A Strand-Pairing Minibinder on a VOC Domain-Containing Protein

The surface considered here is an exposed strand on a VOC domain-containing protein from Novosphingobium, together with the loops beside it. The strand is rich in alanine, isoleucine and leucine, and its backbone can pair with a strand from a partner. Charged residues lie around this greasy centre, so a binder meets two kinds of chemistry at once.

Target sequence: MKPNEPIPPIRIAAIAHILLFVRDAEASARWYGDRLGMKITARSPDGPYRGAIFLSFGQSDHDLALYSAPPDKAGRELGEITLEWDADGQEVAARLALWRRDGVAVEEIRKGAILTGLRLHDPDGRPISLAIGSCGAM

The binder is a 77-residue minibinder.

Starting binder sequence: MREINIEADPRDEAILEALSKHFSRQDAEQILSLIKKHIKFPEDGDFFQLGLFILVETEDGREEIALHLFLDRPKKH

A model of the two together, with the target as the first chain:
């Protein structure tokens, strides 16, 4: 591309995954596994994020990556993260029942009467929102 | 995989300007929209760091672009 030409467009499809800086990637990976049913799919063997743990809900290679960071960075920058959760109504209901049984705090996110997401807090206190498809026929 | 460092004040306009150095303005706006859909930045953080990996359609299939977000608010002393 010649200098000074406009930057050509790309075809953005979606978010592939999000990398989070956490206090303890192994502890957080257990939490995401126990609470959200995510599976560890890989660990980064080298590079700037060596030791990062990759997690998936099962439809992609990974939906989330966790990297251990010092407490002054991990604990201070707690933005809310929204993950897309490919779950039908029976899967949502089953997971809610487990959380109620175990005393896990969960907030419902609604648009009118329609449940559009669920919010939990991860081990660092980070709000994690699970976005649920809004198709009524799920 | 293409990797891009985005350093900016965590304000929409600043992030958009930083993205526009690497993407068309229209694509930068789309990326900012995806960022805001999935990430809400804290108002009082000193430093906010995360990776955002976006999926792009190409002629040969799909590829990922890694955005390394380094968002820092200026401090007054």
């Amino acid at each position: 591309m010649k200098p000074n030409e406009p930057i050509p467009p790309i075809r953005i499809a979606a978010i592939a995954h999000i990398l989070l800086f956490v206090r303890d990637a192994e502890a957080s990976a257990r939490w995401y596994g126990d609470r959200l049913g995510m599976k560890i799919t890989a660990r980064s063997p080298d590079g700037p994020y060596r030791g990062a743990i990759f997690l998936s809900f099962g439809q992609s290679d990974h939906d989330l990556a966790l990297y251990s960071a010092p407490p002054d960075k991990a604990g201070r920058e707690l933005g809310e993260i929204t993950l897309e959760w490919d779950a039908d109504g029976q899967e949502v209901a089953a997971r809610l029942a487990l959380w109620r049984r175990d005393g896990v705090a969960v907030e419902e996110i609604r648009k009118g009467a329609i449940l559009t997401g669920l919010r939990l807090h991860d081990p660092d206190g980070r709000p994690i929102s699970l976005a649920i498809g809004s198709c009524g026929a799920m | 995989m293409r990797e891009i460092n985005i350093e900016a004040d965590p304000r929409d306009e600043a992030i958009l300007e930083a993205l526009s150095k690497h993407f068309s303005r229209q694509d930068a706006e789309q990326i900012l929209s995806l960022i805001k859909k999935h990430i809400k930045f804290p108002e009082d953080g000193d430093f906010f760091q995360l990776g955002l990996f976006i999926l792009v359609e190409t002629e040969d299939g799909r590829e990922e672009i890694a955005l390394h977000l380094f968002l820092d608010r200026p401090k007054k002393h």

In the starting design, binder residues Gly51, Phe53, Leu55 and Glu57 formed backbone hydrogen bonds along target residues Arg11 to Leu19. A binder helix lay over the same region, with Gln30 and Ile31 against target Ile12 and Leu34 against target Ile15. The side chain of binder Asp27 hydrogen-bonded to the backbone of target Ile10. At the other end, binder Lys37 and Lys40 formed salt bridges with target Glu84 and Glu80. Every structure described here is a computer model, and every binding outcome is a prediction made by scoring such models, not a laboratory measurement.

Introduced into the starting design, D46N/Q49H produced a predicted loss in binding to the target. Binder Asp46 sat in a loop, where its backbone hydrogen-bonded to target Glu77; Asn46 kept only a slight contact there. On the neighbouring strand, His49 packed against target Phe21 much as Gln49 had. The hydrogen bond from binder Asp27 to target Ile10 also disappeared. The weakened loop contact may have contributed, but the two mutations were not separated. The starting design remained the current lead.

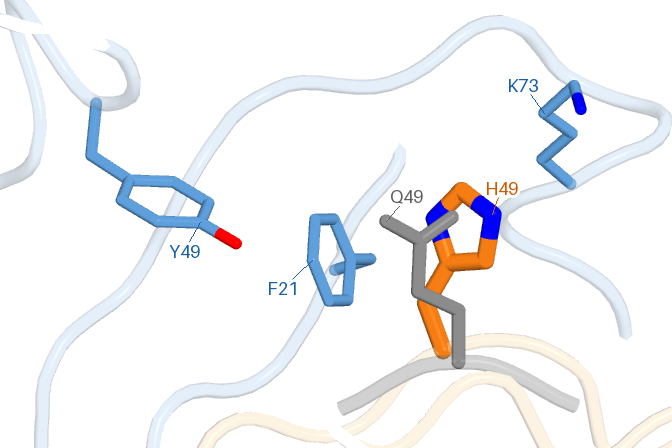
Close-up of Q49H, with the old side chain in gray, the new one in orange, and target residues Phe21, Tyr49 and Lys73 in blue. These views use one predicted model apiece and draw its polar contacts as dashes; the discussion ignores those that don't recur across predictions.

Flagging K40S/L52Q — probably far looser than the current lead. Binder Lys40 had packed on target Glu80 and paired with its charge, while Leu52 had packed on target Ile15. The model of this variant gave no placement reliable enough for its new contacts to be described. A plausible inference is that serine gave up a useful positive charge and glutamine put a polar group where a greasy one had been. The share of each is unknown, and neither was carried forward.

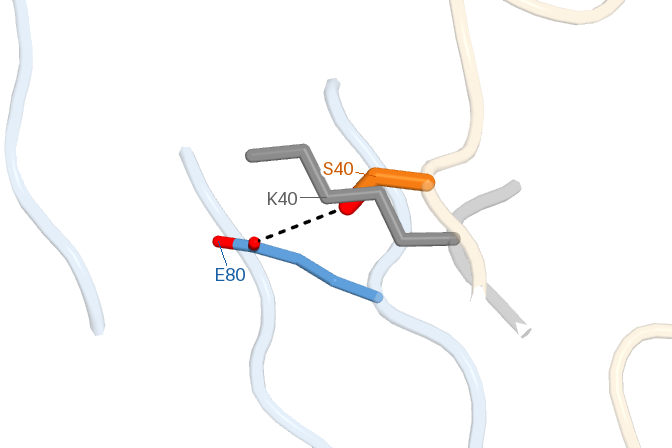
Close-up of K40S, with target residue Glu80.

For the binder carrying H22E/L52M, the predicted association with the target was on par with the current lead. Residue 22, on the binder's first helix, touched target Ile7 only slightly as either histidine or glutamate. Met52 packed on target Ile15, as Leu52 had. Around them, binder Leu34 lost its contact with Ile15 while binder Ile54 gained one with target Ile12. Methionine is also hydrophobic, which may be why the exchange was tolerated. The lead was unchanged.

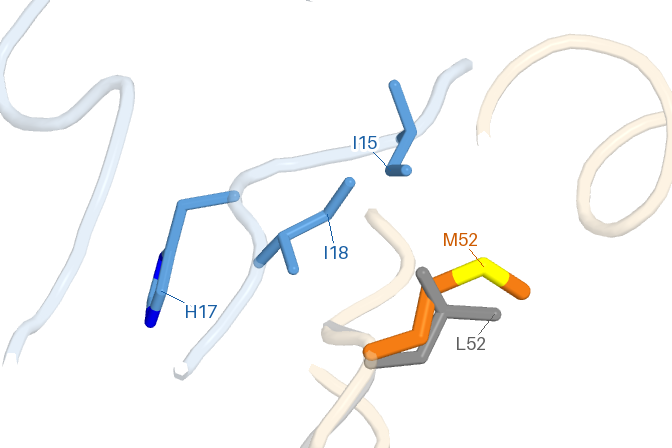
Close-up of L52M, with target residues Ile15, His17 and Ile18.

If I had to sum up Q30W/L50F in a word, it would be worse, and by a large predicted margin. Binder Gln30 had packed on target Ile12 from the helix, but Trp30 made only slight contact with it. On the strand, Leu50 had lightly touched target Ile18, Leu19, Phe21 and Ile81; Phe50 reached only Leu19 and Phe21, again lightly. Binder His38 and Glu57 also lost packing, on target Ile15 and Ala13. The larger aromatic rings may have fitted poorly, though the pair does not show which mattered more. The starting design stayed in place.

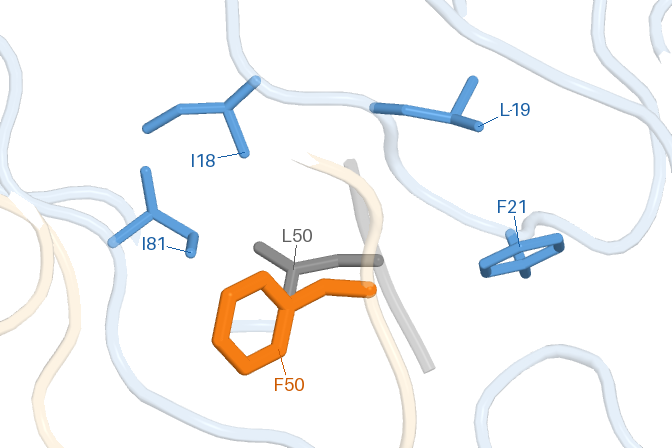
Close-up of L50F, with target residues Ile18, Leu19, Phe21 and Ile81.

Introduced into the current lead, S24E/L55P produced a large predicted loss in binding to the target. Binder Ser24 had lightly touched target Ile7 and Pro9, and Glu24 had no steady contact. Leu55 lay in the binding strand, its backbone hydrogen-bonded to target Ala13 and Ala14. Pro55 lost those bonds and kept only light contacts. Proline lacks the backbone N–H of other residues, a likely reason for the damage to strand pairing, although S24E was present too. Neither mutation was retained.

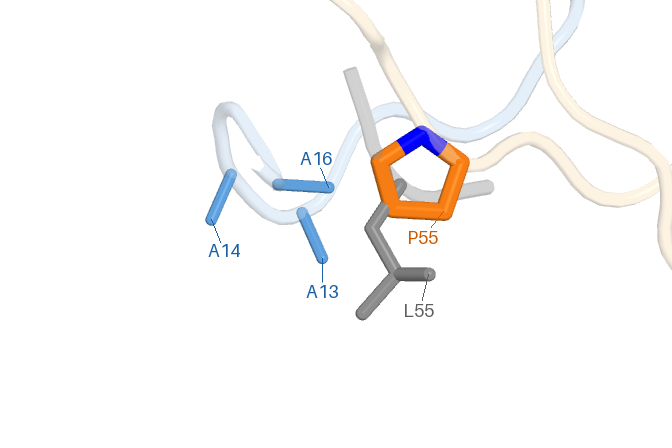
Close-up of L55P, with target residues Ala13, Ala14 and Ala16.

Flagging K40R/Q49E — probably tighter than the current lead. Binder Arg40 kept both the backbone hydrogen bond and the salt bridge that Lys40 had made with target Glu80, and it remained near the like charge of target Arg119. Glu49 still packed on target Phe21, as Gln49 had, but added packing and a salt bridge with target Lys73. That new pairing of opposite charges is the clearest candidate for the gain, though both mutations were present. Both were carried forward, making this the new lead.

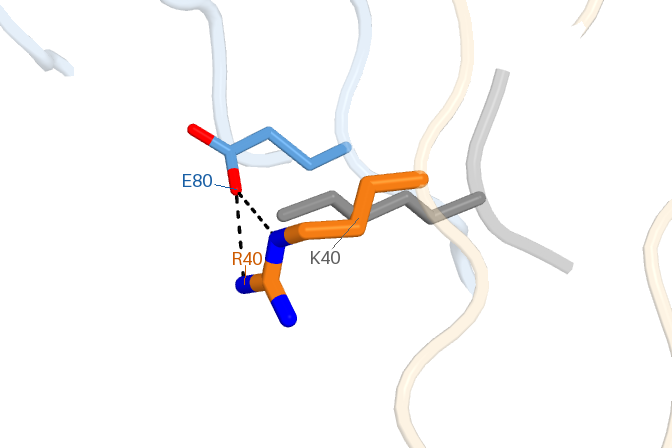
Close-up of K40R, with target residue Glu80.

For the binder carrying E49R, the predicted association with the target was disfavored relative to the current lead. Position 49 was now tested alone. Arg49 still packed on target Phe21, but the salt bridge with target Lys73 was gone and two positive charges lay close together. Binder Phe47 also lost its packing on target Glu77. Replacing attraction with repulsion at Lys73 probably explains much of the loss. Glu49 was kept.

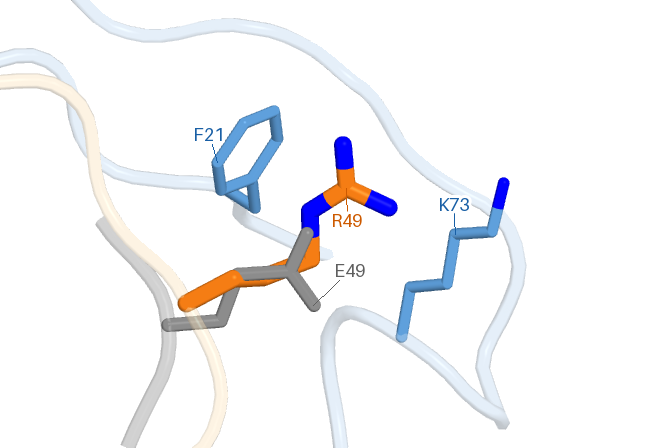
Close-up of E49R, with target residues Phe21 and Lys73.

If I had to sum up D27E in a word, it would be worse, as a prediction. The side chain of binder Asp27, on the helix, hydrogen-bonded to the backbone of target Ile10 and packed against that residue. Glu27 did the same and kept the negative charge. Elsewhere, binder Phe23 lost packing on Ile10 and His38 lost it on target Ile18, while Leu50 gained a contact with Ile18. Glutamate's extra length may have disturbed the fit nearby, but the direct contacts alone do not explain the result. Asp27 stayed.

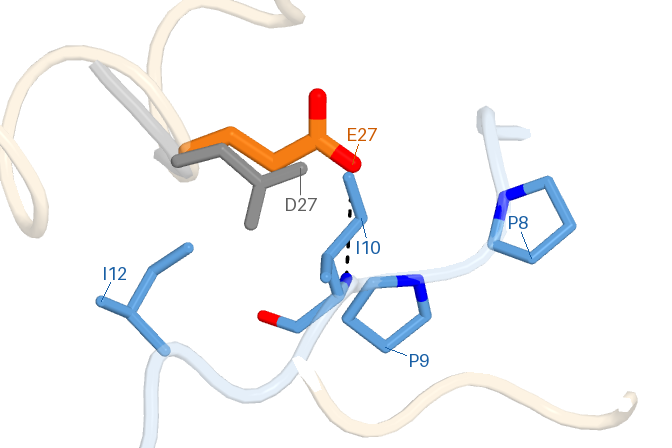
Close-up of D27E, with target residues Pro8, Pro9, Ile10 and Ile12.

Introduced into the current lead, E49Q/L55R produced a large predicted loss in binding to the target. Gln49 still packed on target Phe21 but could not keep the salt bridge with target Lys73. Arg55 preserved the backbone hydrogen bonds with target Ala13 and Ala14 and packed on Ala13 and Ala16. Intact strand pairing was therefore not enough to protect the design. A likely inference is that a charged side chain suits this small, nonpolar patch less well than leucine, with the lost salt bridge adding to the cost. Neither mutation was kept.

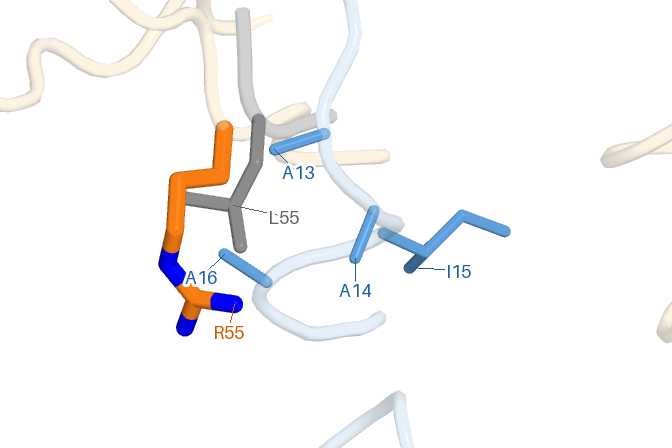
Close-up of L55R, with target residues Ala13, Ala14, Ile15 and Ala16.

Flagging D27L/R40Q — probably far looser than the current lead. Binder Asp27 had supplied the side-chain hydrogen bond to the backbone of target Ile10, and Arg40 the salt bridge with target Glu80. The modelled placement was too uncertain to say what Leu27 or Gln40 touched. Leucine cannot form the lost side-chain hydrogen bond, and glutamine has no charge to pair with glutamate, so either change could have hurt. The result does not divide the blame, and the lead stood.

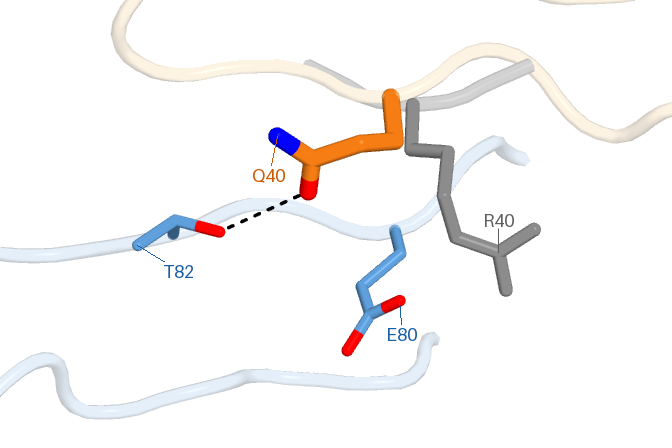
Close-up of R40Q, with target residues Glu80 and Thr82.

For the binder carrying R40K/G51I, the association with the target was predicted to be favored over the current lead. Lys40, a return to the original residue, kept the backbone hydrogen bond with target Glu80, although the salt bridge seen with Arg40 was absent. Gly51 had contributed only its backbone bond to target Leu19. Ile51 kept that bond and added packing on target Leu19, Phe21 and Tyr49. The added hydrophobic side chain is a reasonable explanation for the gain, but the pair leaves its share unproven. Both mutations entered the new lead.

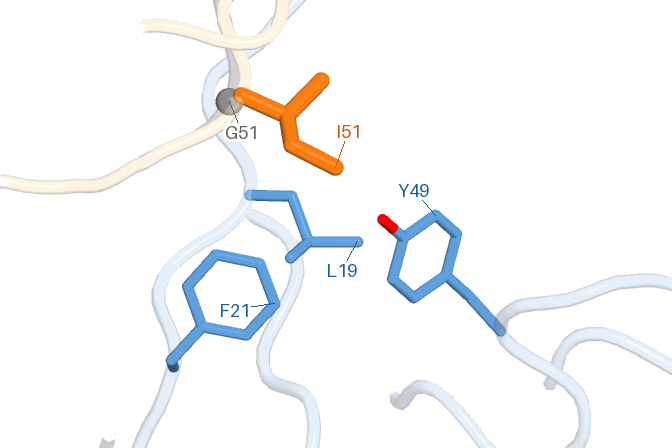
Close-up of G51I, with target residues Leu19, Phe21 and Tyr49.

If I had to sum up F47Y in a word, it would be neutral, by prediction. Binder Phe47, near the start of the binding strand, had packed on target Glu77. Tyr47 packed on target Arg76 instead. Both residues are aromatic, and the exchange of one neighbour for another may have left the balance unchanged. The added hydroxyl brought no recorded hydrogen bond. Phe47 remained in the lead.

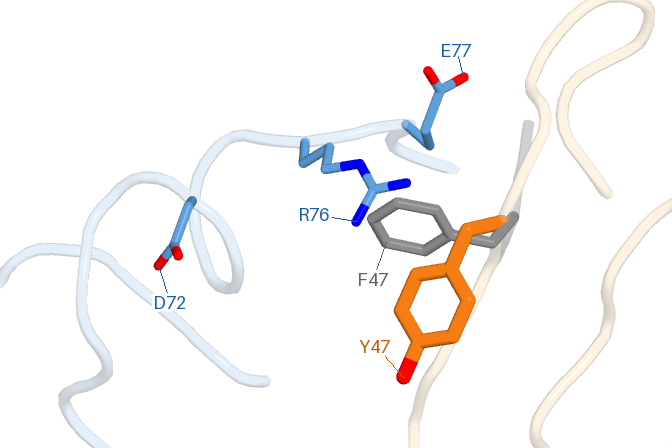
Close-up of F47Y, with target residues Asp72, Arg76 and Glu77.

Introduced into the current lead, L50M/P74K produced a predicted loss in binding to the target. Leu50 had packed on target Ile18 and Leu20; Met50 packed on Ile18 and Ile81. Residue 74, in a loop near the binder's far end, had no steady target contact as either proline or lysine. Binder Phe47 also lost its packing on target Glu77. Since Met50 remained hydrophobic and well surrounded, the contacts give no firm reason for the loss. The lead was left as it was.

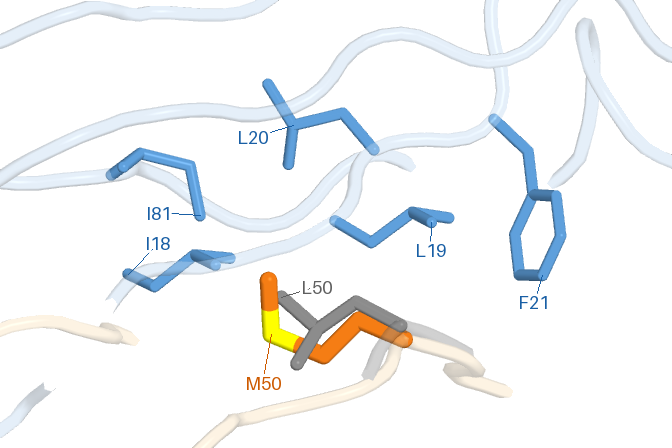
Close-up of L50M, with target residues Ile18, Leu19, Leu20, Phe21 and Ile81.

Flagging I31F/E57I — probably looser than the current lead. On the helix, Phe31 packed on target Ile10 as well as Ile12, a wider contact than Ile31 had made. On the strand, Ile57 kept the backbone hydrogen bond with target Arg11 and the packing on Ala13, but lost Glu57's packing on Arg11. Binder Leu52 also lost its contact with target Ile15. Removing a negative charge beside Arg11 may have been costly, but I31F cannot be excluded as the cause. Neither mutation was carried forward.

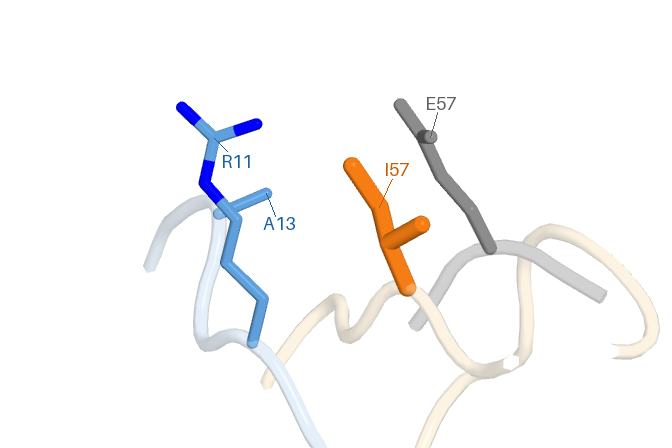
Close-up of E57I, with target residues Arg11 and Ala13.

For the binder carrying G45P, the predicted association with the target was on par with the current lead. Residue 45 lay in the loop before the binding strand and made only slight contact with target Glu77, before and after the change. Binder Phe47 lost its packing on the same glutamate, with no net predicted penalty. The small role of residue 45 at the interface may explain why proline was tolerated. Gly45 was retained.

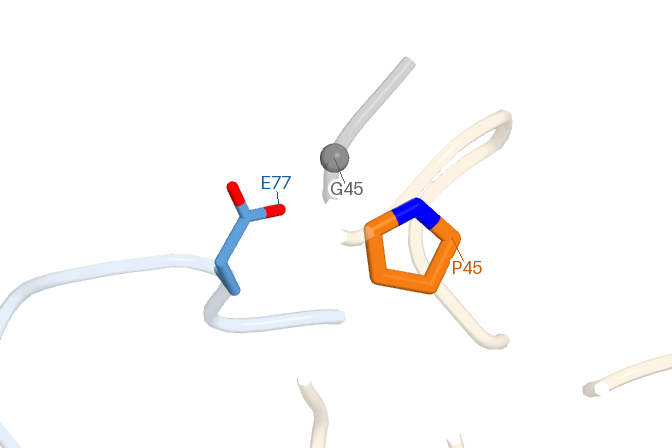
Close-up of G45P, with target residue Glu77.

If I had to sum up D27N/D44P in a word, it would be worse, again as a prediction. Asn27 still packed on target Ile10 and Ile12 but lost Asp27's side-chain hydrogen bond to the backbone of Ile10. In the loop, Asp44's slight contact with target Glu77 vanished with Pro44. Several new contacts appeared elsewhere, including binder Leu34 on target Ala14 and Thr58 on Ile10, yet they did not rescue the design. The missing hydrogen bond is a plausible cause, not an isolated one. Asp27 and Asp44 both stayed.

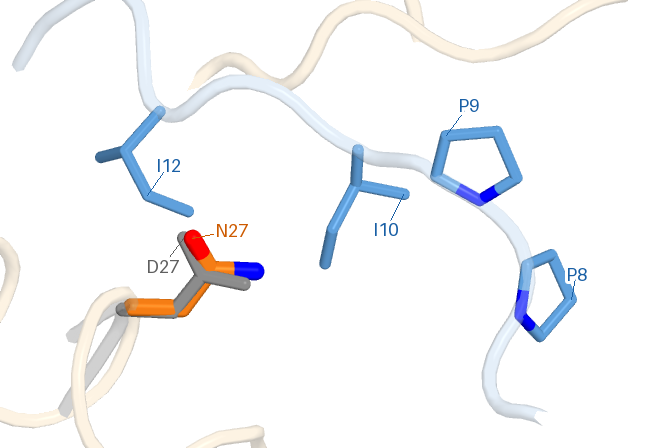
Close-up of D27N, with target residues Pro8, Pro9, Ile10 and Ile12.

Introduced into the current lead, E63I produced a predicted gain in binding to the target. Glu63, on the binder's third strand, had no steady target contact, whereas Ile63 packed on target Ile7. Binder Arg2 and Phe23 also came to pack on Ile7. The rearrangement had costs: Gln30 and Ile31 lost contact with target Ile12, and Lys37 lost its salt bridge with target Glu84. Pairing one hydrophobic side chain with another probably helped outweigh them. As the only change, E63I accounted for the predicted gain and joined the lead.

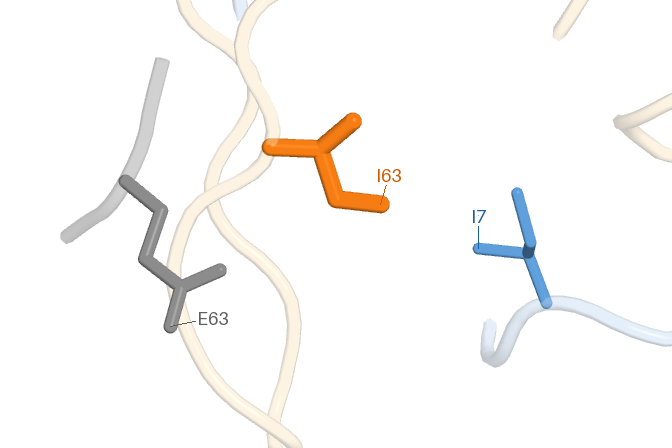
Close-up of E63I, with the old binder laid onto the new pose and target residue Ile7 shown.

Flagging D60N — probably looser than the current lead. Binder Asp60, in a loop, had packed on target Pro8, but Asn60 had no steady contact. Binder Arg2 and Phe23 lost their packing on target Ile7, while Gln30 and Ile31 regained contact with target Ile12. The binder thus gave up part of its hold around Ile7 and Pro8, which may account for the loss. Why so small a change of side chain should have this effect is not clear from the contacts. Asp60 was kept.

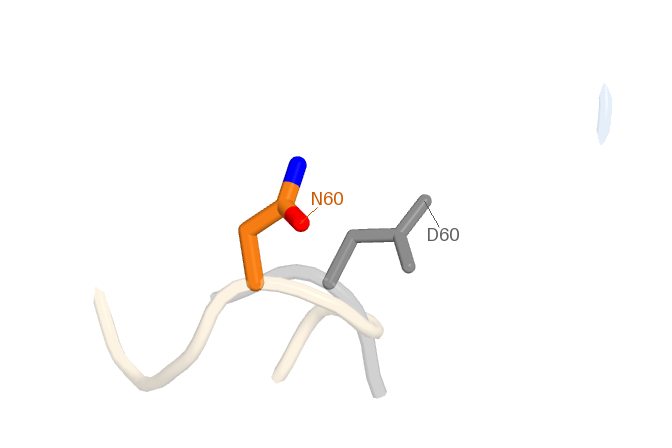
Close-up of D60N, with the old binder laid onto the new pose and no target residue close enough to be drawn.

For the binder carrying S24K/F53N, the association with the target was predicted to be strongly disfavored relative to the current lead. Lys24 gained only a slight touch on target Ile7. Asn53 kept Phe53's backbone hydrogen bonds with target Ala16 and His17, still packed on His17, and added a hydrogen bond to it. Even so, binder Asp27 lost its hydrogen bond to target Ile10. Losing the large aromatic side chain at position 53 may have cost more than the new polar contact returned, though S24K was also present. The lead was not replaced.

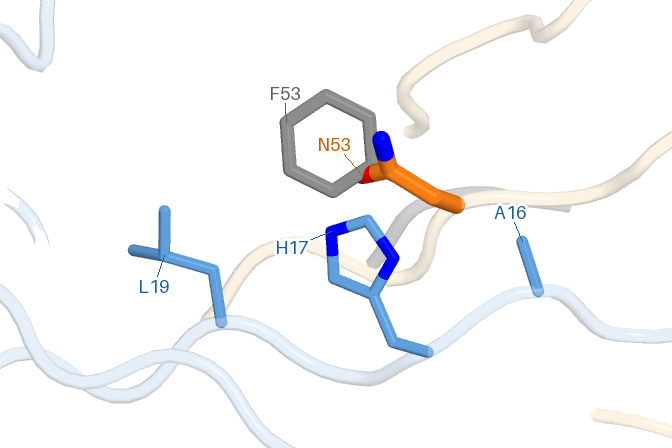
Close-up of F53N, with target residues Ala16, His17 and Leu19.

The best design overall was therefore the one established by E63I. It differed from the start by Q49E, G51I and E63I, since residue 40 had returned to lysine, and it was predicted to bind far better than the starting design.

Final binder sequence: MREINIEADPRDEAILEALSKHFSRQDAEQILSLIKKHIKFPEDGDFFELILFILVETEDGRIEIALHLFLDRPKKH

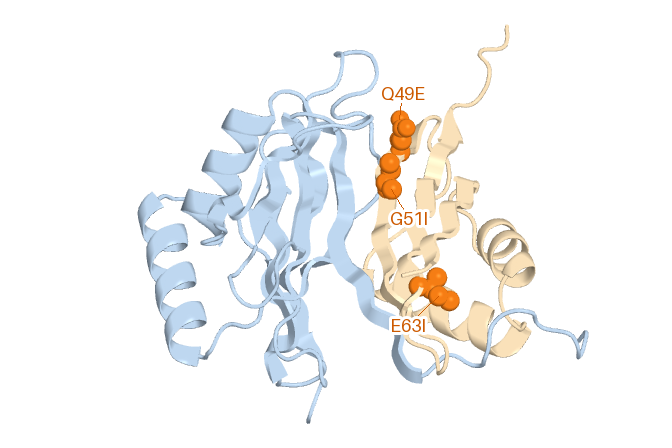
The whole final complex, with the target in pale blue, the binder in pale orange, and the side chains that differ from the start as orange spheres.

Taken together, the predictions favor a binder strand that pairs with target residues Arg11 to Leu19 and carries hydrophobic side chains over the nonpolar centre. Leucine looked best at binder positions 50 and 55, and leucine or methionine at 52. Isoleucine at 51 was promising, and phenylalanine at 53 was worth keeping. Most of this evidence came from paired mutations, so it is suggestive, not conclusive. Proline or arginine at 55 is best avoided, as is a polar replacement at 52 or 53.

Around that centre, charge should be matched to the target. Glutamate at 49 suits target Lys73, and its replacement by arginine was unfavorable on its own. A positive residue at 40 suits the neighbourhood of target Glu80, with lysine and arginine both accepted; serine and glutamine appeared only in much poorer pairs. Aspartate at 27 is favored for its bond to the backbone of target Ile10, and even glutamate was a poorer substitute.

At the Ile7 and Pro8 edge, the predictions favor isoleucine at 63 and aspartate at 60, each supported by a single mutation. Positions 45 and 47 were more forgiving: proline could replace glycine at the first, and tyrosine could replace phenylalanine at the second. The broad lesson is to keep the strand pairing, cover the greasy centre with well-fitting hydrophobic residues, and place charges only where the target offers a partner.